The binder covers a mixed surface on its target, a nitroreductase from Actinomycetes: the N-terminal segment, a neighbouring hydrophobic patch, a loop with exposed backbone, and a largely polar helix. All structures and binding effects described here are computed, not measured.

Target sequence: MNDFNATVINEFRSNNGHVETAGFGKNLVLLHTLGAKSAEPRISPLFALPDGDSWLIIGSFAGSPKTPDWVHNLRAHPESVAVEAPSENGIERLDTAVSEVEGDDWEPAWQKFIEASEQFLKYTETAQGRRFPIFRLTPAR

The starting design is a helical minibinder of 83 residues: MSDLELLEKTVESLIKKVKEEYSGEEKEEMIKILKKAYKAAEKQRKQGKKSSDIVRELFMAIMELENPKDIVEAMSYILKRNQ

Replacements are always in the binder, and target residues are marked as such. Each variant is compared with the baseline, the best design so far.

Does predicted binding rise after E64Q+E66D+R81K?

Result: No, it falls. Q64 loses the glutamate's hydrogen bond to the backbone of target F61. D66 gives up a salt bridge with target R42 and sits near the like-charged target D69. On helix 4, K81 still touches target T126 but lacks arginine's hydrogen bonds to it and to the target A62 backbone. Any of these changes could contribute.

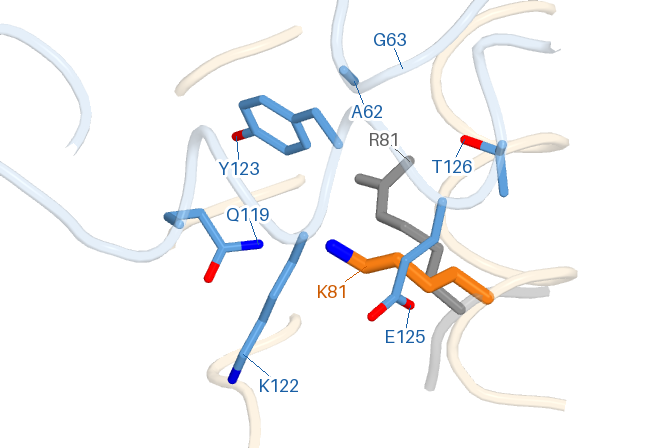
R81K beside target A62, Y123, E125 and T126, with the old side chain gray, the new one orange and target residues blue. Dashes in these pictures mark polar contacts in a single prediction; the text counts only contacts that most of the models share.

Is it true that D3W+R56M+E57S would leave binding unaffected?

Result: No, predicted binding drops sharply. Binder D3 and R56 both hydrogen-bond to the target backbone around A22. Their replacements offer nonpolar contact instead, W3 with target T21 and M56 with target F24 and F47, while S57 bonds to target Q119 and Y123. Binder M63 also loses touch with target L28, so the cause is hard to isolate.

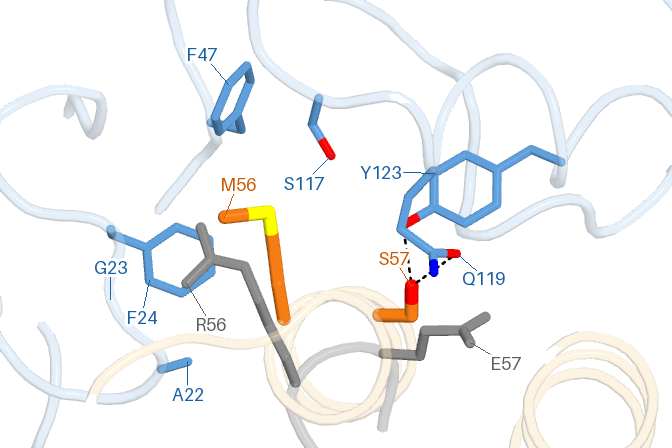
R56M+E57S with target A22, G23, F24, F47, Q119 and Y123.

Might the I54L variant be expected to bind more poorly?

Result: Yes, poorer binding is expected. Neither side chain at this helix 3 position makes lasting contact with the target, and the contacts gained elsewhere do not explain the decline. Leucine's different branching may disturb the binder's own packing.

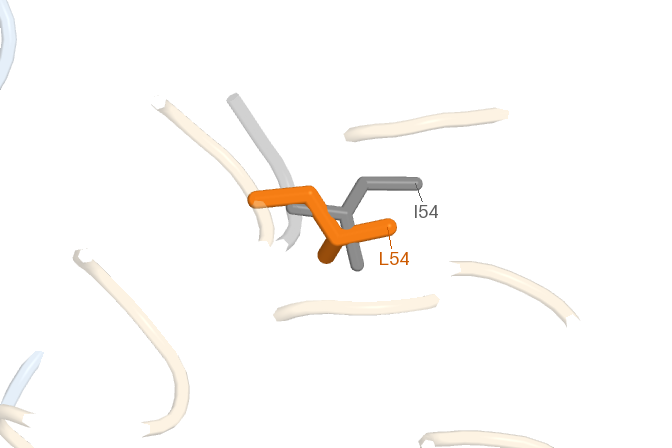
I54L, with no target residue near enough to be drawn.

Does predicted binding rise after R56D+M63L+E66D?

Result: Yes, it rises greatly. On helix 3, L63 keeps methionine's contacts with target F24, L28 and P45 and adds target F4 and V8, suggesting that a branched side chain fits this hydrophobic patch better. In the following loop, D66 trades the salt bridge with target R42 for hydrogen bonds to target N2, while D56 lets go of the target. No replacement can take sole credit, and all three enter the baseline.

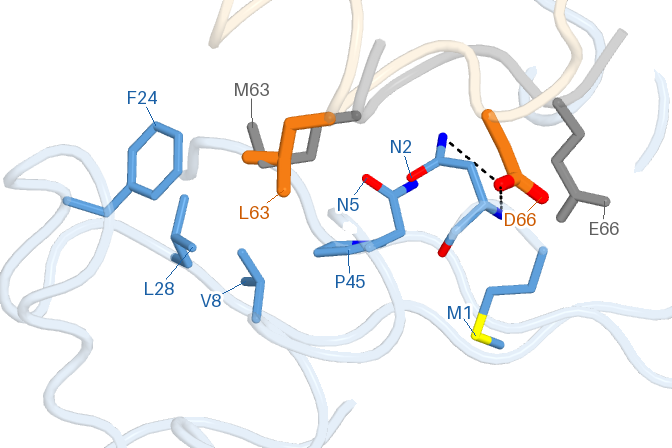
M63L+E66D with target M1, N2, V8, F24, L28 and P45.

Is it true that Y77N would leave binding unaffected?

Result: Yes, predicted binding is essentially unchanged. The tyrosine on helix 4 lies against target S64, P65 and T126, whereas asparagine reaches only the last of these. The ring therefore seems dispensable, though the baseline keeps it.

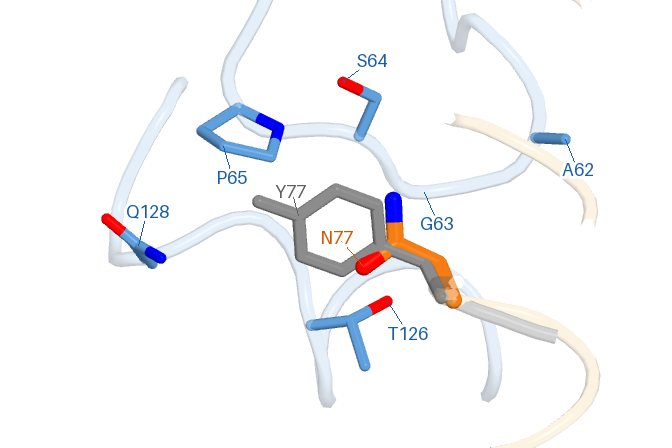
Y77N beside target S64, P65 and T126.

Might L14H+S51Q+D66Q be expected to weaken binding?

Result: No, predicted binding is similar. Q66 loses aspartate's hydrogen bonds to target N2, but H14 on helix 1 settles against that residue, and Q51 in a loop bonds to target E118. Gains may offset losses, and the baseline stays.

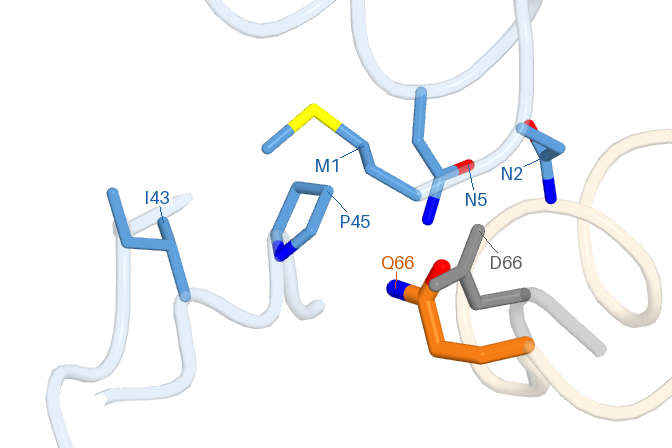
D66Q near target M1, N2 and N5.

Does modelled binding rise after L63D?

Result: No, it falls steeply. Aspartate keeps the backbone hydrogen bond to target N5 and still lies among target F4, V8, F24 and P45. Burying a charge there probably costs it its water without supplying a partner. Nearby, binder E64 and D66 also lose hydrogen bonds.

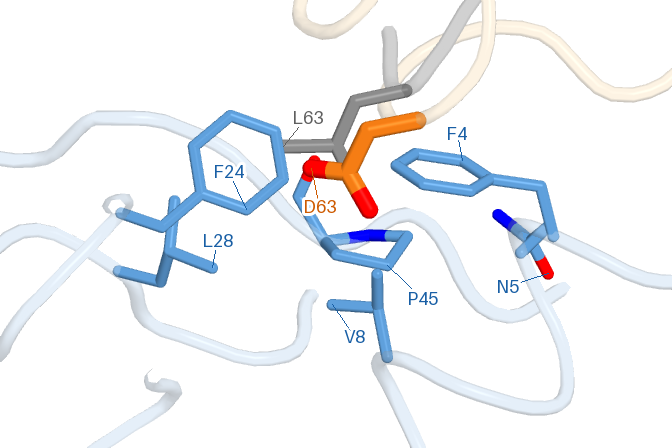
L63D among target F4, V8, F24, L28 and P45.

Is it true that L14R+L63R+E64W would leave binding unaffected?

Result: No, a large drop is predicted. R63 brings charge into the hydrophobic patch and loses leucine's contacts with target F4, N5 and L28. W64 rests against target L46 and F47 without glutamate's hydrogen bonds to target F61 and W70, and R14 touches target N2. The outcome echoes L63D, although the blame here may be shared.

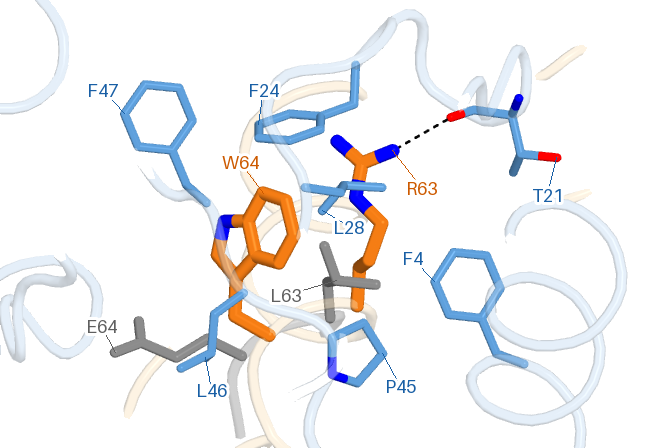
L63R+E64W with target F4, F24, L28, P45, L46 and F47.

Might the A61Q variant be expected to bind more poorly?

Result: No, similar binding is expected. Glutamine on helix 3 reaches target A62, which alanine only grazes, but binder S13 loses its hydrogen bond to target D3, among other shifts. There appears to be room for a larger side chain but no net benefit, and alanine stays.

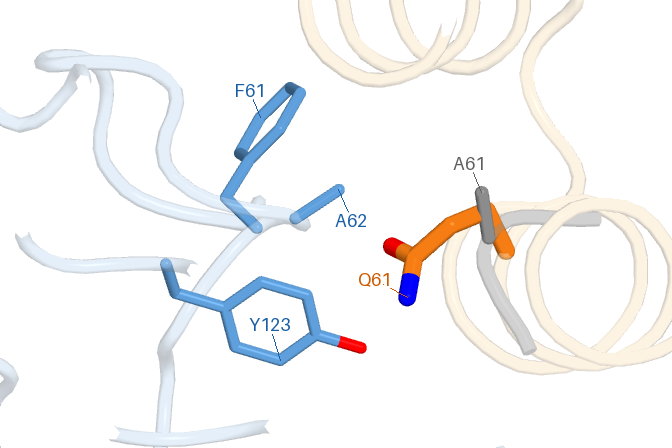
A61Q beside target F61, A62 and Y123.

Does predicted binding rise after E57Q?

Result: Yes, it rises. Glutamate on helix 3 hydrogen-bonds to target Q119, while glutamine only brushes target Q119 and Y123, so the local contacts do not explain the gain. Removing a charge near the interface may help, as may a new hydrogen bond from binder D66 to target N5. E57Q joins the baseline.

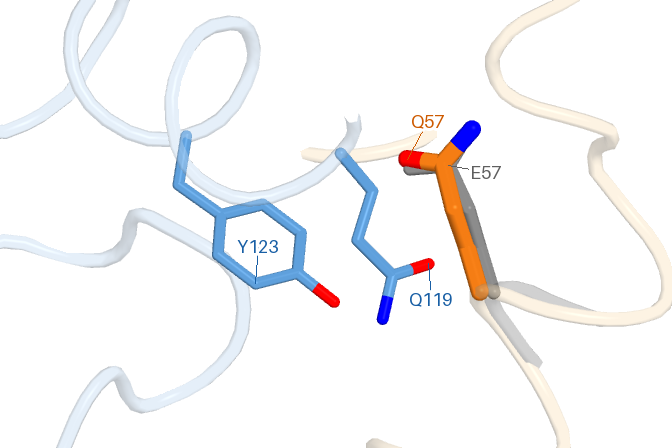
E57Q beside target Q119 and Y123.

Is it true that S13K+E64V+L65T would leave binding unaffected?

Result: No, computed binding drops greatly. K13 turns a hydrogen bond with target D3 into a salt bridge. At the end of helix 3, however, valine cannot reproduce glutamate's hydrogen bonds to target S60, F61 and W70, and T65 loses leucine's contact with target P68. These losses plausibly outweigh the new charge pair.

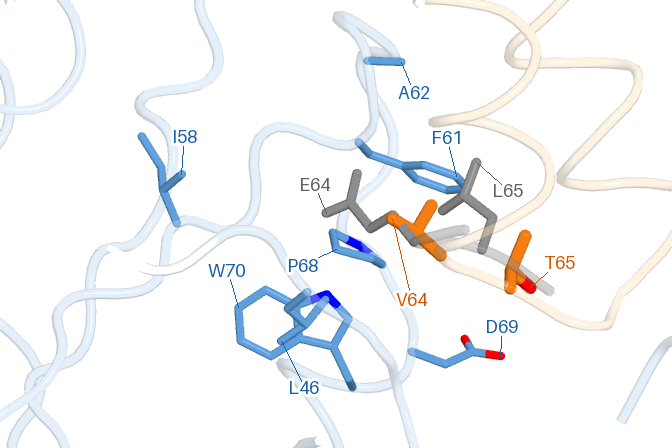
E64V+L65T with target L46, F61, P68 and W70.

Might T10V+Y77E+I78V be expected to weaken binding?

Result: Yes, much poorer binding is expected. V10 keeps threonine's contact with target F4, E77 puts a charge against target S64, P65 and T126, and the shorter V78 no longer reaches target A62. Since Y77N is tolerated, the new charge or the lost packing seems a likelier cause than the missing ring.

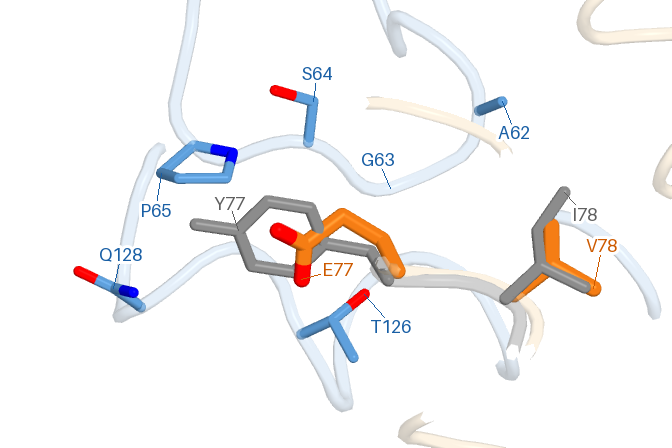
Y77E+I78V with target A62, G63, S64, P65 and T126.

Does predicted binding rise after L6Y+F59L+E64L?

Result: No, it falls a long way. In the baseline, binder L6 and F59 both lean on target F4, and binder E64 makes hydrogen bonds that leucine's side chain cannot. The variant cannot be placed reliably on the target, so its new contacts are unknown.

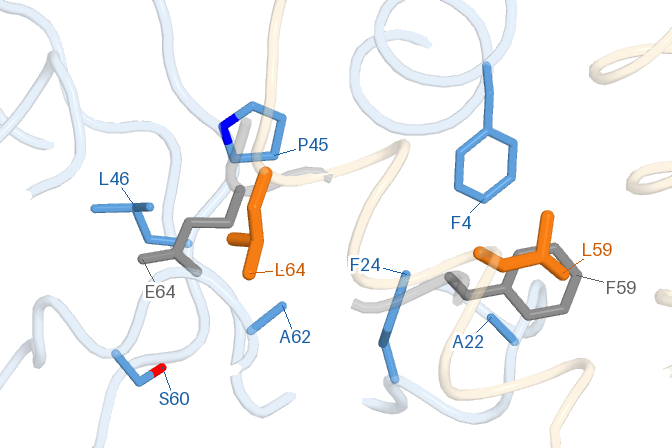
F59L+E64L with target F4, A22, L46 and S60.

Is it true that D66S+E73Y+Y77H would leave binding unaffected?

Result: No, binding is predicted to drop. S66 loses the hydrogen bonds to target N2 and N5. On helix 4, Y73 touches target K66 without glutamate's salt bridge, although binder D70 forms one instead. H77 keeps tyrosine's partners, which points tentatively to the other two replacements.

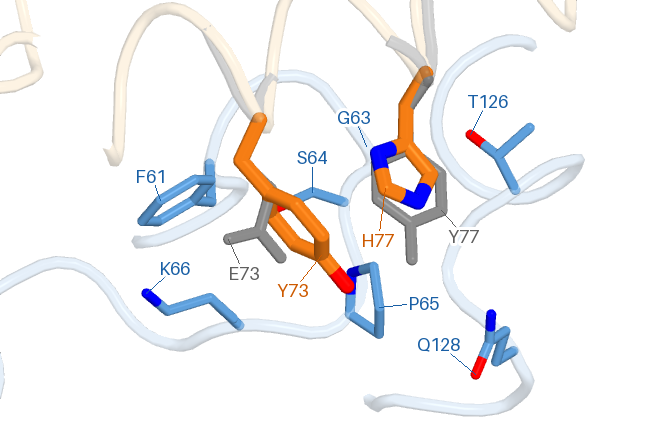
E73Y+Y77H with target S64, P65, K66 and T126.

Might the L6E+D66L+R81E variant be expected to bind more poorly?

Result: Yes, far poorer binding is expected. Position 6 shifts from target F4 to target T21, and L66 forfeits the hydrogen bonds to the target's N-terminal segment. E81 loses arginine's bonds to target A62 and T126 and approaches target E125, which probably repels it.

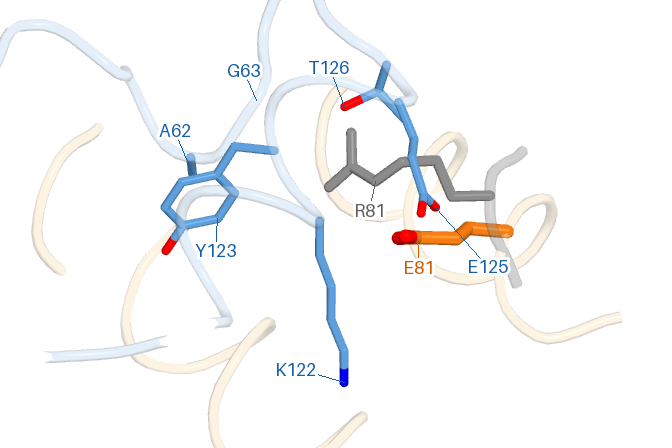
R81E beside target A62, Y123, E125 and T126.

Does predicted binding rise after E64D?

Result: No, it stays about flat. The shorter acid keeps the hydrogen bond to target W70 but loses those to the backbone of target S60 and F61, while binder D70 gains a salt bridge with target K66. The backbone bonds thus seem dispensable or compensated here, and the baseline keeps glutamate.

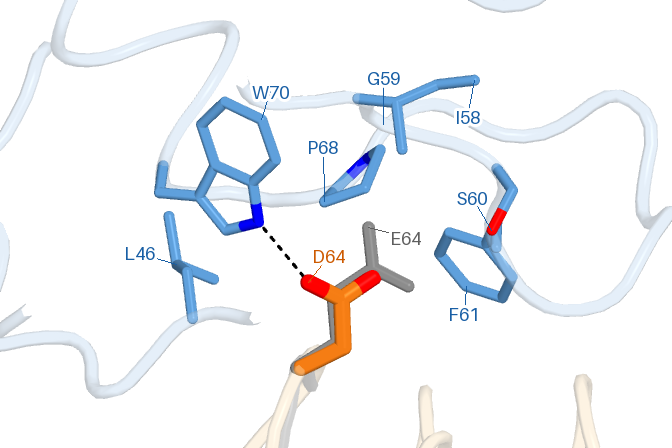
E64D with target L46, S60, F61 and W70.

The best design overall carries R56D+E57Q+M63L+E66D. Its interface is modelled with confidence, and it is predicted to bind far better than the start.

Final sequence: MSDLELLEKTVESLIKKVKEEYSGEEKEEMIKILKKAYKAAEKQRKQGKKSSDIVDQLFMAILELDNPKDIVEAMSYILKRNQ

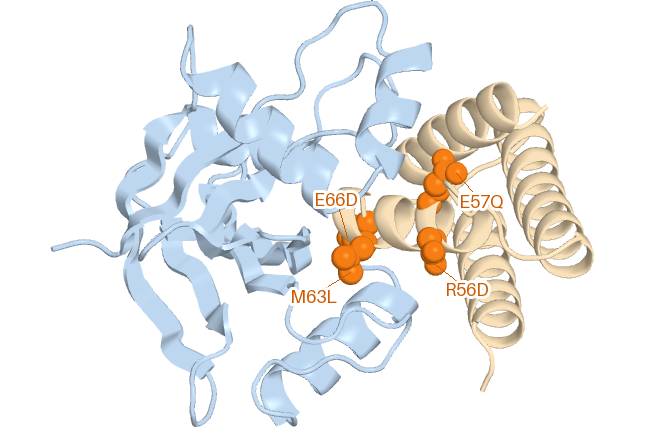
The whole final complex, with the target pale blue, the binder pale orange and the side chains of R56D+E57Q+M63L+E66D as orange spheres.

The predictions favor a nonpolar centre, with leucine at binder position 63 against target F4, V8, F24, L28 and P45. Binder L6, T10, F59 and I62 surround target F4, binder L65 covers target F61 and P68, and binder I78 meets target A62.

Around this centre, they favor an acid of either length at binder position 64 near target W70, aspartate at 66 for target N2 and N5, glutamate at 73 for target K66, and arginine at 81 for target A62 and T126. These preferences rest mostly on combined replacements and so are less certain. Single replacements favor glutamine over glutamate at 57 and isoleucine over leucine at 54, with some latitude at 61 and 77.

The clearest thing to avoid is charge at binder position 63. More tentatively, the predictions also disfavor hydrophobic side chains at 64 and acids at 6, 77 or 81.